The target is a DUF7660 domain-containing protein from Bacillus, possibly a single domain of it. Its site spans helices and loops, mixing hydrophobic side chains with many acidic ones.

Target sequence: MDVYELISDVDSKEKLLEFLFHLQKDFKENQDEWENITLEDYLESMEAWVNDCEGSYQNRGEEMPKNISWGFIAQVLLAAAHYE

Our starting design, a 74-residue minibinder: QKLIKILRKFLLEYYFFTSEQIKKLEEKRKEEPKEGGGEEEEEIEEKLMKFKMLKSILKIALKIIRKREKAEKQ

Predicted structure:
């Protein structure tokens, strides 16, 4: 099962751990499909995505959640592989 | 290349949004039906079908973009 299929179900610690395992596997096996492959680029991408996420919620007609969910953590980690 | 990055950002954002909408609708469906709520239940099922189809299309688009990035780096 790939990370795009798993991310929809990340609503607990156990599901986040499963997602993390497959994200690591995706990095090892499909690294040439990742835009951000260095720690520096990945961290910069995480910052950019979190910084921009309020705009994404506003575009969907939603407010940014006050409390961070397990799914939000997974979304940041997946998006960081590709976002600039 | 700039257009691909913008498209990927949009696809990622919408993929996450669609997944969240599906979860919200599934939670509504799990609640005990109210008496005489057949039309409301049908509306929820119709929206679920549409969101699930959209989610599948977005996932395919994201995978295609990932594969094009791989080919261009070679």

Every structure and outcome here comes from computational prediction, not measurement. Mutations are always in the binder, and each round is judged against the template, the best design so far, which only an improvement replaces.

## Round 1: Gln21→Lys

Problem: The starting design has no reliable pose, so the contacts of Gln21, in helix 1, are unknown. Does lysine at least match it?

Solution: Yes, predicted binding is about equal. The pose stays uncertain, and we keep glutamine.

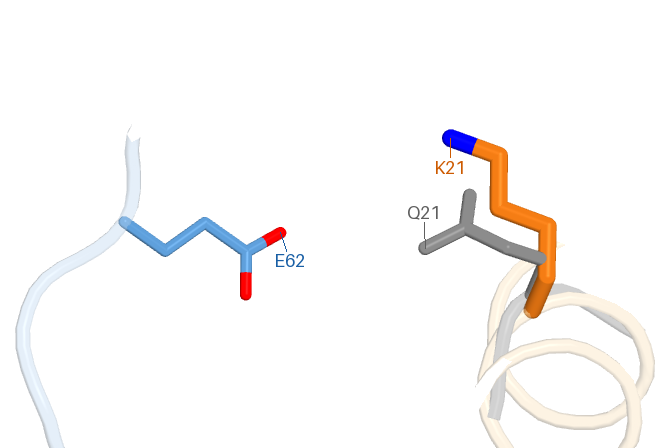
Gln21→Lys near target Glu62, with the old side chain gray, the new one orange and target residues blue. These views use one predicted model apiece and draw its polar contacts as dashes; only those that persist from model to model count as bonds in the text.

## Round 2: Lys59→Val

Problem: Lys59, in helix 2, also has no known partners. Is valine worse?

Solution: Yes, predicted binding is worse. Without a trustworthy pose, contacts cannot tell us why.

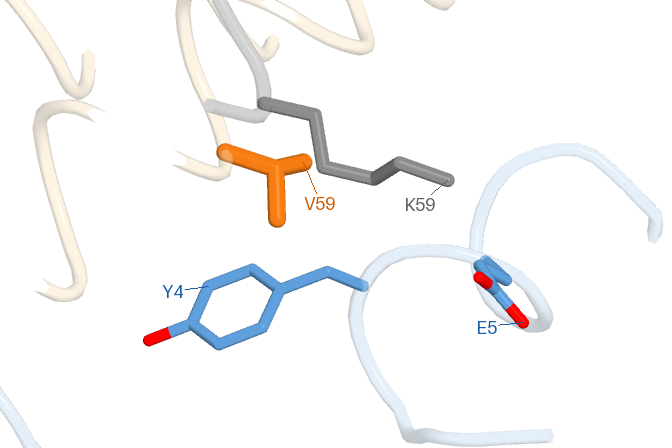
Lys59→Val near target Tyr4 and Glu5.

## Round 3: Lys23→Ile/Lys70→Ala

Problem: Each helix gives up a lysine whose contacts are unknown. Is binding gained or reduced?

Solution: Gained, in the prediction, and this becomes the template. A pose emerges, with Ile23 against target Ser8 and Ala70 against target Asp32 and Glu33. Nonpolar side chains may settle more easily here, but we cannot credit either mutation alone.

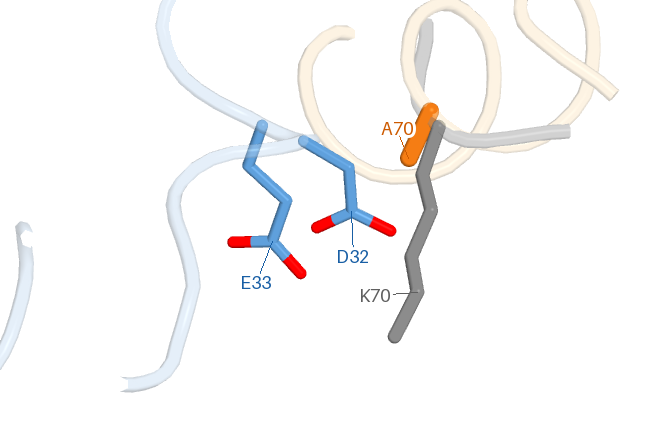
Lys70→Ala near target Asp32 and Glu33.

## Round 4: Glu20→Val/Lys59→Ile

Problem: Glu20, in helix 1, hydrogen-bonds to target Tyr57 and Gln75. Lys59 forms salt bridges with target Asp2 and Glu5 and touches target Tyr4. How does the double mutation fare?

Solution: It is predicted to fare worse, and the pose becomes uncertain. Losing either set of polar contacts could be responsible.

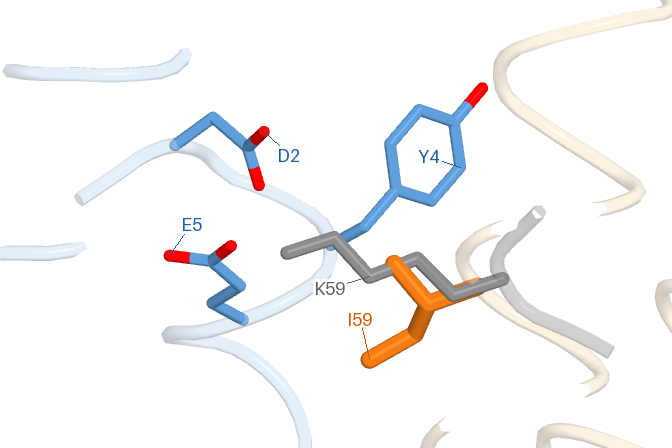
Lys59→Ile near target Asp2, Tyr4 and Glu5.

## Round 5: Leu12→Ile

Problem: Leu12, in helix 1, rests on target Trp49. Does isoleucine make the binder less sticky?

Solution: Yes, less sticky as modelled, with no dependable pose. Branching nearer the backbone may suit the helix or the packing less well.

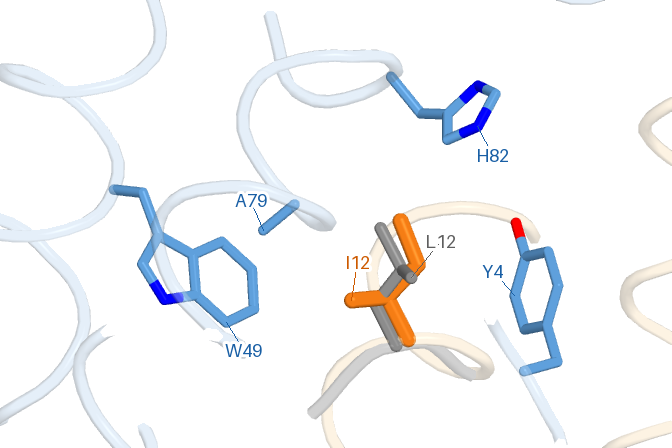
Leu12→Ile near target Tyr4, Trp49, Ala79 and His82.

## Round 6: Lys73→Arg

Problem: Lys73, late in helix 2, hydrogen-bonds to the backbone of target Asp32 and Trp34. Is arginine at least as good?

Solution: Yes, it far surpasses lysine in predicted binding, and we adopt it. Arg73 keeps the bond to target Asp32 and adds a salt bridge with target Glu35. Its broad guanidinium group probably serves backbone and carboxylate together.

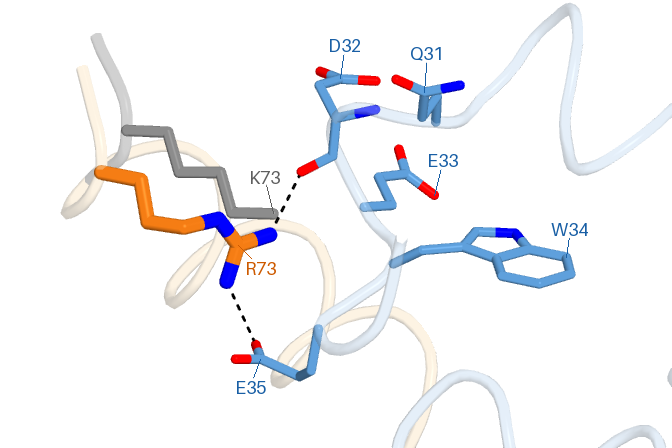
Lys73→Arg near target Asp32, Trp34 and Glu35.

## Round 7: Phe17→Asn

Problem: Phe17, in helix 1, lies against target Arg60. Is asparagine worse?

Solution: No, predicted binding is comparable, and the template stands. Asn17 still touches target Arg60 and adds a hydrogen bond to it, perhaps offsetting the lost ring.

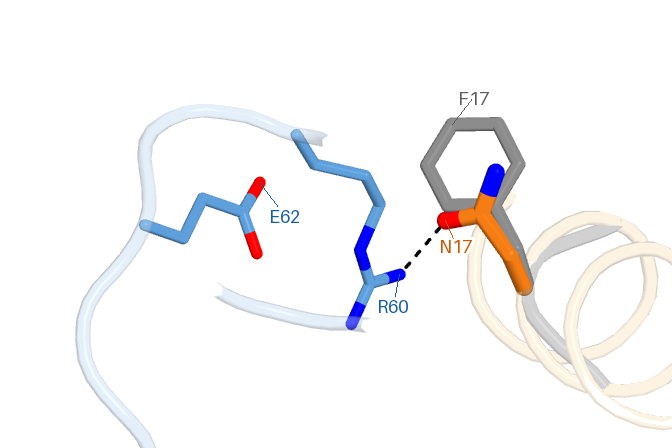
Phe17→Asn near target Arg60 and Glu62.

## Round 8: Phe16→Tyr

Problem: Phe16, in helix 1, nestles among target Ile7, Trp49, Gln75, Leu78 and Ala79. Does adding a hydroxyl raise or reduce binding?

Solution: Predicted binding is greatly reduced, and no clear pose remains. This largely hydrophobic pocket probably accommodates a hydroxyl poorly.

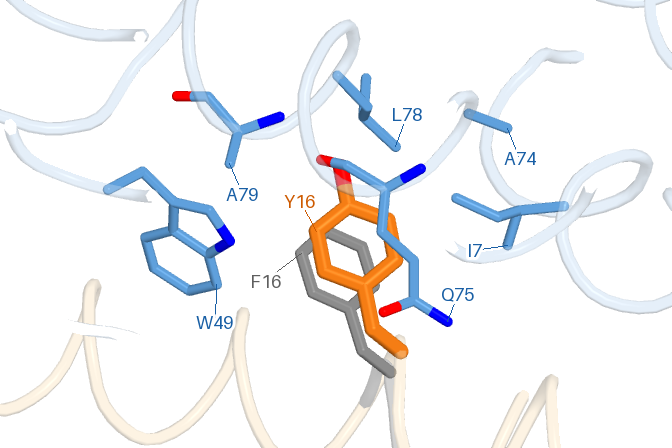
Phe16→Tyr laid onto the template's pose, among target Ile7, Trp49, Gln75, Leu78 and Ala79.

## Round 9: Glu20→Trp

Problem: Glu20 bonds to target Tyr57 and Gln75 and now pairs with target Arg60, close to the like charge of target Glu62. How does tryptophan fare?

Solution: Far worse in the prediction, with no settled pose. The bulky ring probably crowds this polar spot and cannot replace the carboxylate's bonds.

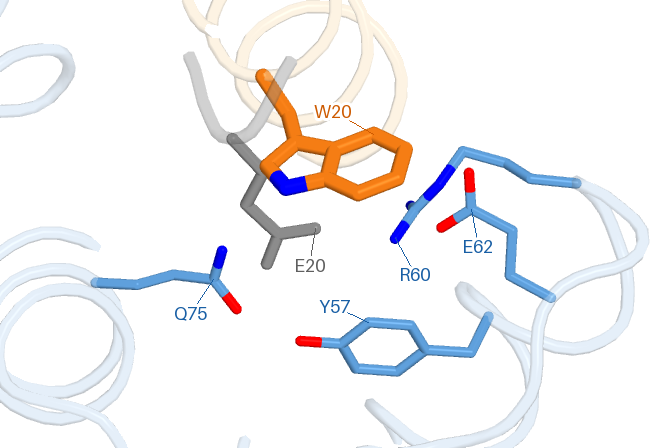
Glu20→Trp near target Tyr57, Arg60, Glu62 and Gln75.

## Round 10: Glu13→Leu

Problem: Glu13, in helix 1, touches target Trp49 and Ser56. Does leucine weaken the binder's hold?

Solution: Yes, the computed hold is much weaker. Leu13 touches the same residues, so local contacts do not explain it. Among shifts elsewhere, binder Arg8 loses its salt bridge with target Glu84, though other bridges form.

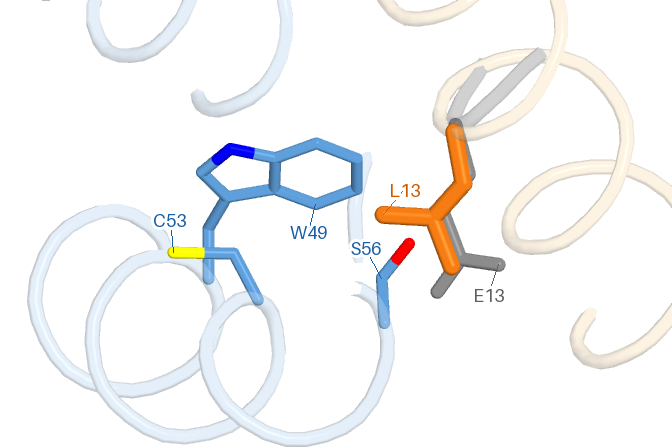
Glu13→Leu near target Trp49, Cys53 and Ser56.

## Round 11: Glu69→Asp

Problem: Glu69, in helix 2, sits near another negative charge, target Glu35. Does the shorter acid measure up?

Solution: No, predicted binding falls far short. The like charges remain close, and binder Arg8 loses contacts with target Glu35 and Glu84. Aspartate's weaker helix preference may contribute, but the cause is unclear.

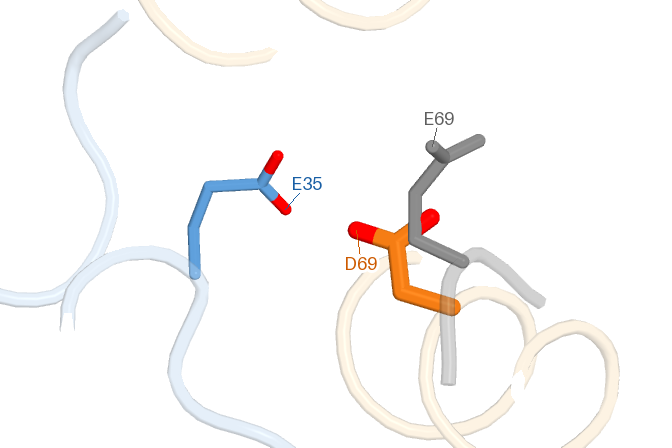
Glu69→Asp near target Glu35.

## Round 12: Phe17→Met

Problem: We return to Phe17, against target Arg60. Is methionine worse?

Solution: No, they are comparable as modelled, so phenylalanine stays. Met17 makes the same contact, suggesting that it needs no ring.

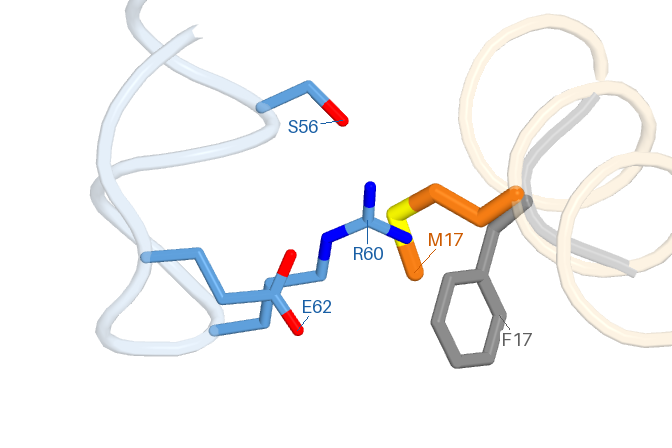
Phe17→Met near target Ser56, Arg60 and Glu62.

## Round 13: Glu20→Asp

Problem: Glu20 reaches target Tyr57, Arg60 and Gln75, with target Glu62 nearby. Is binding gained or reduced by shortening it?

Solution: Gained, by prediction, and Asp20 joins the template. It keeps only the hydrogen bond to target Gln75, while binder Ser19 gains one to the backbone of target Ile7. Withdrawing from target Glu62 may ease repulsion and let the helix sit better.

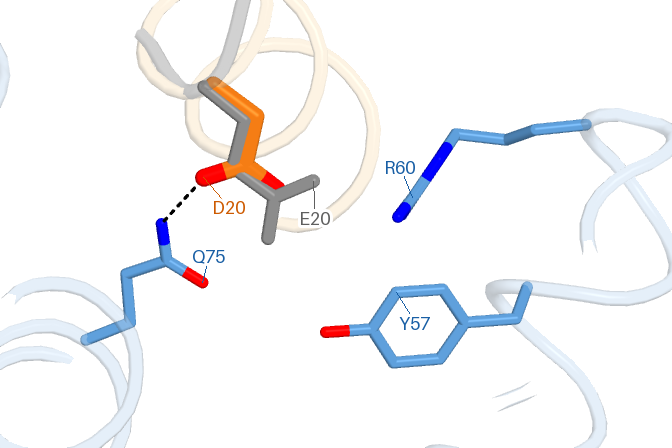
Glu20→Asp near target Tyr57, Arg60 and Gln75.

## Round 14: Phe17→Tyr

Problem: Phe17 still leans on target Arg60. How does tyrosine fare?

Solution: About equally in the prediction, leaving the template unchanged. Tyr17 keeps that contact, and its hydroxyl apparently adds little.

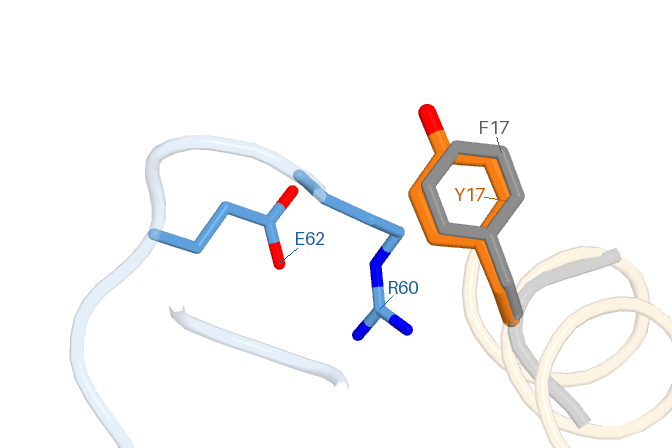
Phe17→Tyr near target Arg60 and Glu62.

## Round 15: Ile23→Phe

Problem: Ile23, in helix 1, touches target Ser8. Is the binder less sticky with phenylalanine?

Solution: Yes, it is predicted to be less sticky. Phe23 meets target Asp11 instead, and binder Ser19 trades its bond to the backbone of target Ile7 for one to target Ser8. The larger side chain may nudge the helix out of place.

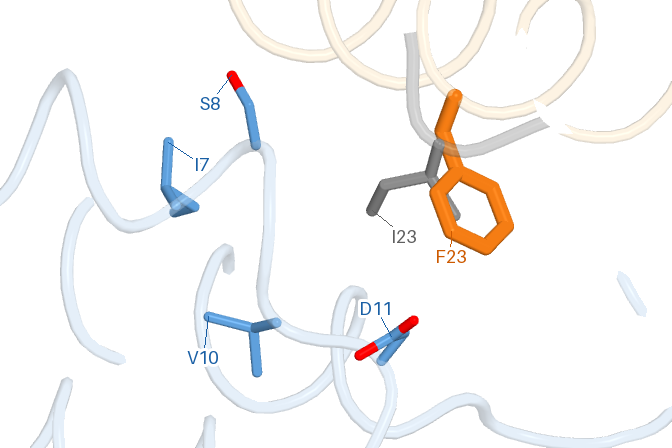
Ile23→Phe near target Ser8 and Asp11.

## Round 16: Lys55→Phe

Problem: Lys55, in helix 2, hydrogen-bonds to target Ser8 and the backbone of target Glu5, with which it also forms a salt bridge. Can phenylalanine match that?

Solution: Yes, and it surpasses it in predicted binding, so we carry it forward. Phe55 lies across target Glu5, Ile7 and Ser8, and binder Leu12 gains contact with target Tyr83. Covering nonpolar surface probably outweighs the lost polar bonds.

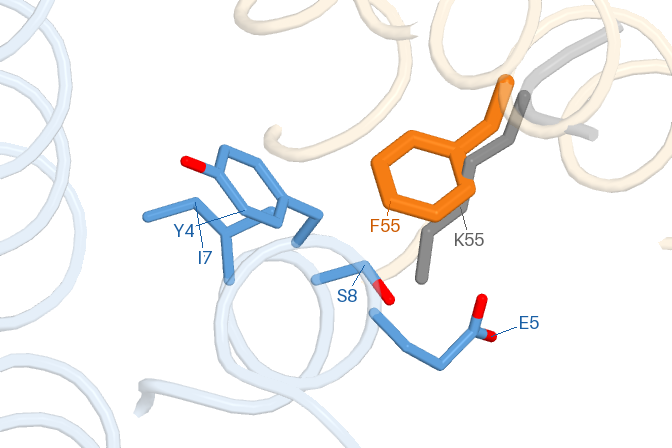
Lys55→Phe near target Glu5, Ile7 and Ser8.

## Round 17: Phe16→Tyr

Problem: In this template, Phe16 still sits among target Ile7, Trp49, Gln75, Leu78 and Ala79. Is tyrosine worse here?

Solution: Yes, far worse by prediction. Tyr16 keeps those neighbours and hydrogen-bonds to the backbone of target Ala79, but binder Arg8 loses its salt bridge with target Glu35. The new bond probably fails to repay the cost of burying a hydroxyl.

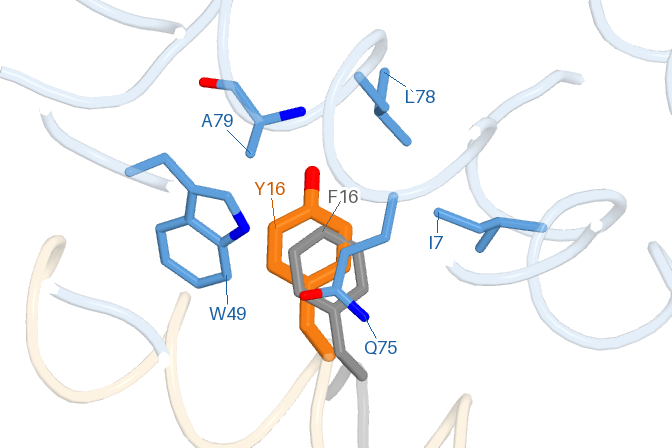
Phe16→Tyr among target Ile7, Trp49, Gln75, Leu78 and Ala79.

## Round 18: Phe16→Leu/Ile22→Val

Problem: Phe16 fills that same pocket, and Ile22, further along helix 1, touches target Ser8. Is binding gained or reduced when both shrink?

Solution: Reduced, as modelled. Val22 keeps its contact, whereas Leu16 no longer reaches target Ile7 or Leu78. An underfilled pocket is plausible, although the two mutations cannot be separated.

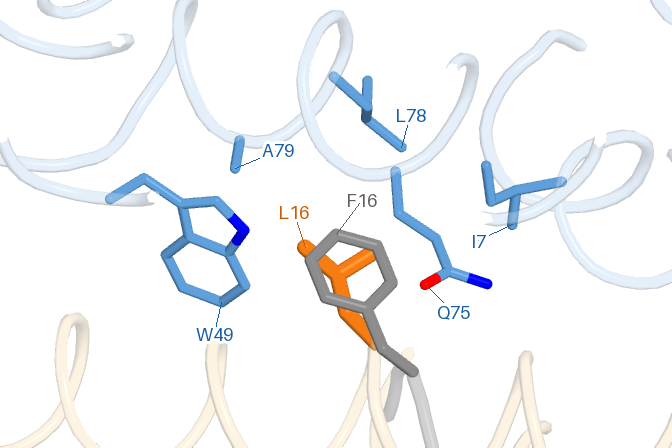
Phe16→Leu among target Ile7, Trp49, Gln75, Leu78 and Ala79.

## Round 19: Phe55→Tyr

Problem: Phe55 covers target Glu5, Ile7 and Ser8. How does tyrosine fare?

Solution: Far worse in predicted binding, despite new hydrogen bonds to target Tyr4, Glu5 and Ser8. Binder Leu12 loses contact with target Tyr83. As with lysine, polar bonds here may be worth less than nonpolar packing.

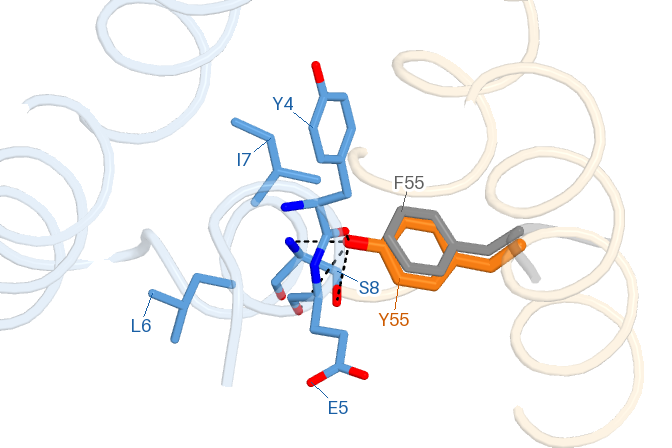
Phe55→Tyr near target Tyr4, Glu5, Ile7 and Ser8.

## What this target wants

The best design comes from round 16. It carries Glu20→Asp/Lys23→Ile/Lys55→Phe/Lys70→Ala/Lys73→Arg, has a confidently modelled interface, and is predicted to bind far better than the start.

Final sequence: QKLIKILRKFLLEYYFFTSDQIIKLEEKRKEEPKEGGGEEEEEIEEKLMKFKMLFSILKIALKIIRKREAAERQ

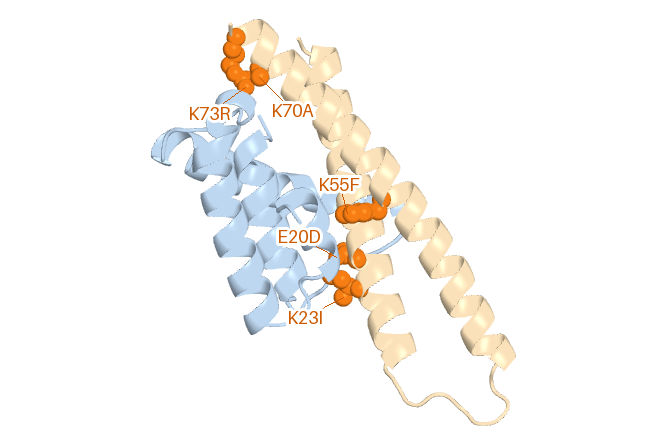
The final complex, with the target pale blue, the binder pale orange and side chains that differ from the start as orange spheres.

The predictions favor a hydrophobic centre: binder Phe16 in the pocket around target Trp49, binder Leu12 beside it, and binder Phe55 over target Ile7. Around that centre they favor a short acid at binder position 20, bonded to target Gln75, and arginine at 73, facing target Asp32 and Glu35. Binder Ile23 and Ala70 are favored as a pair, and binder Lys59, which pairs with target Glu5, is best kept. So are binder Glu13 and Glu69, for less clear reasons, while position 17 tolerates asparagine, methionine or tyrosine.

In the binder, the predictions disfavor hydroxyls on the rings at 16 and 55, extra bulk at 20 and 23, and branching near the backbone at 12 and 59. At the hydrophobic centre, a close nonpolar fit appears to count for more than added hydrogen bonds.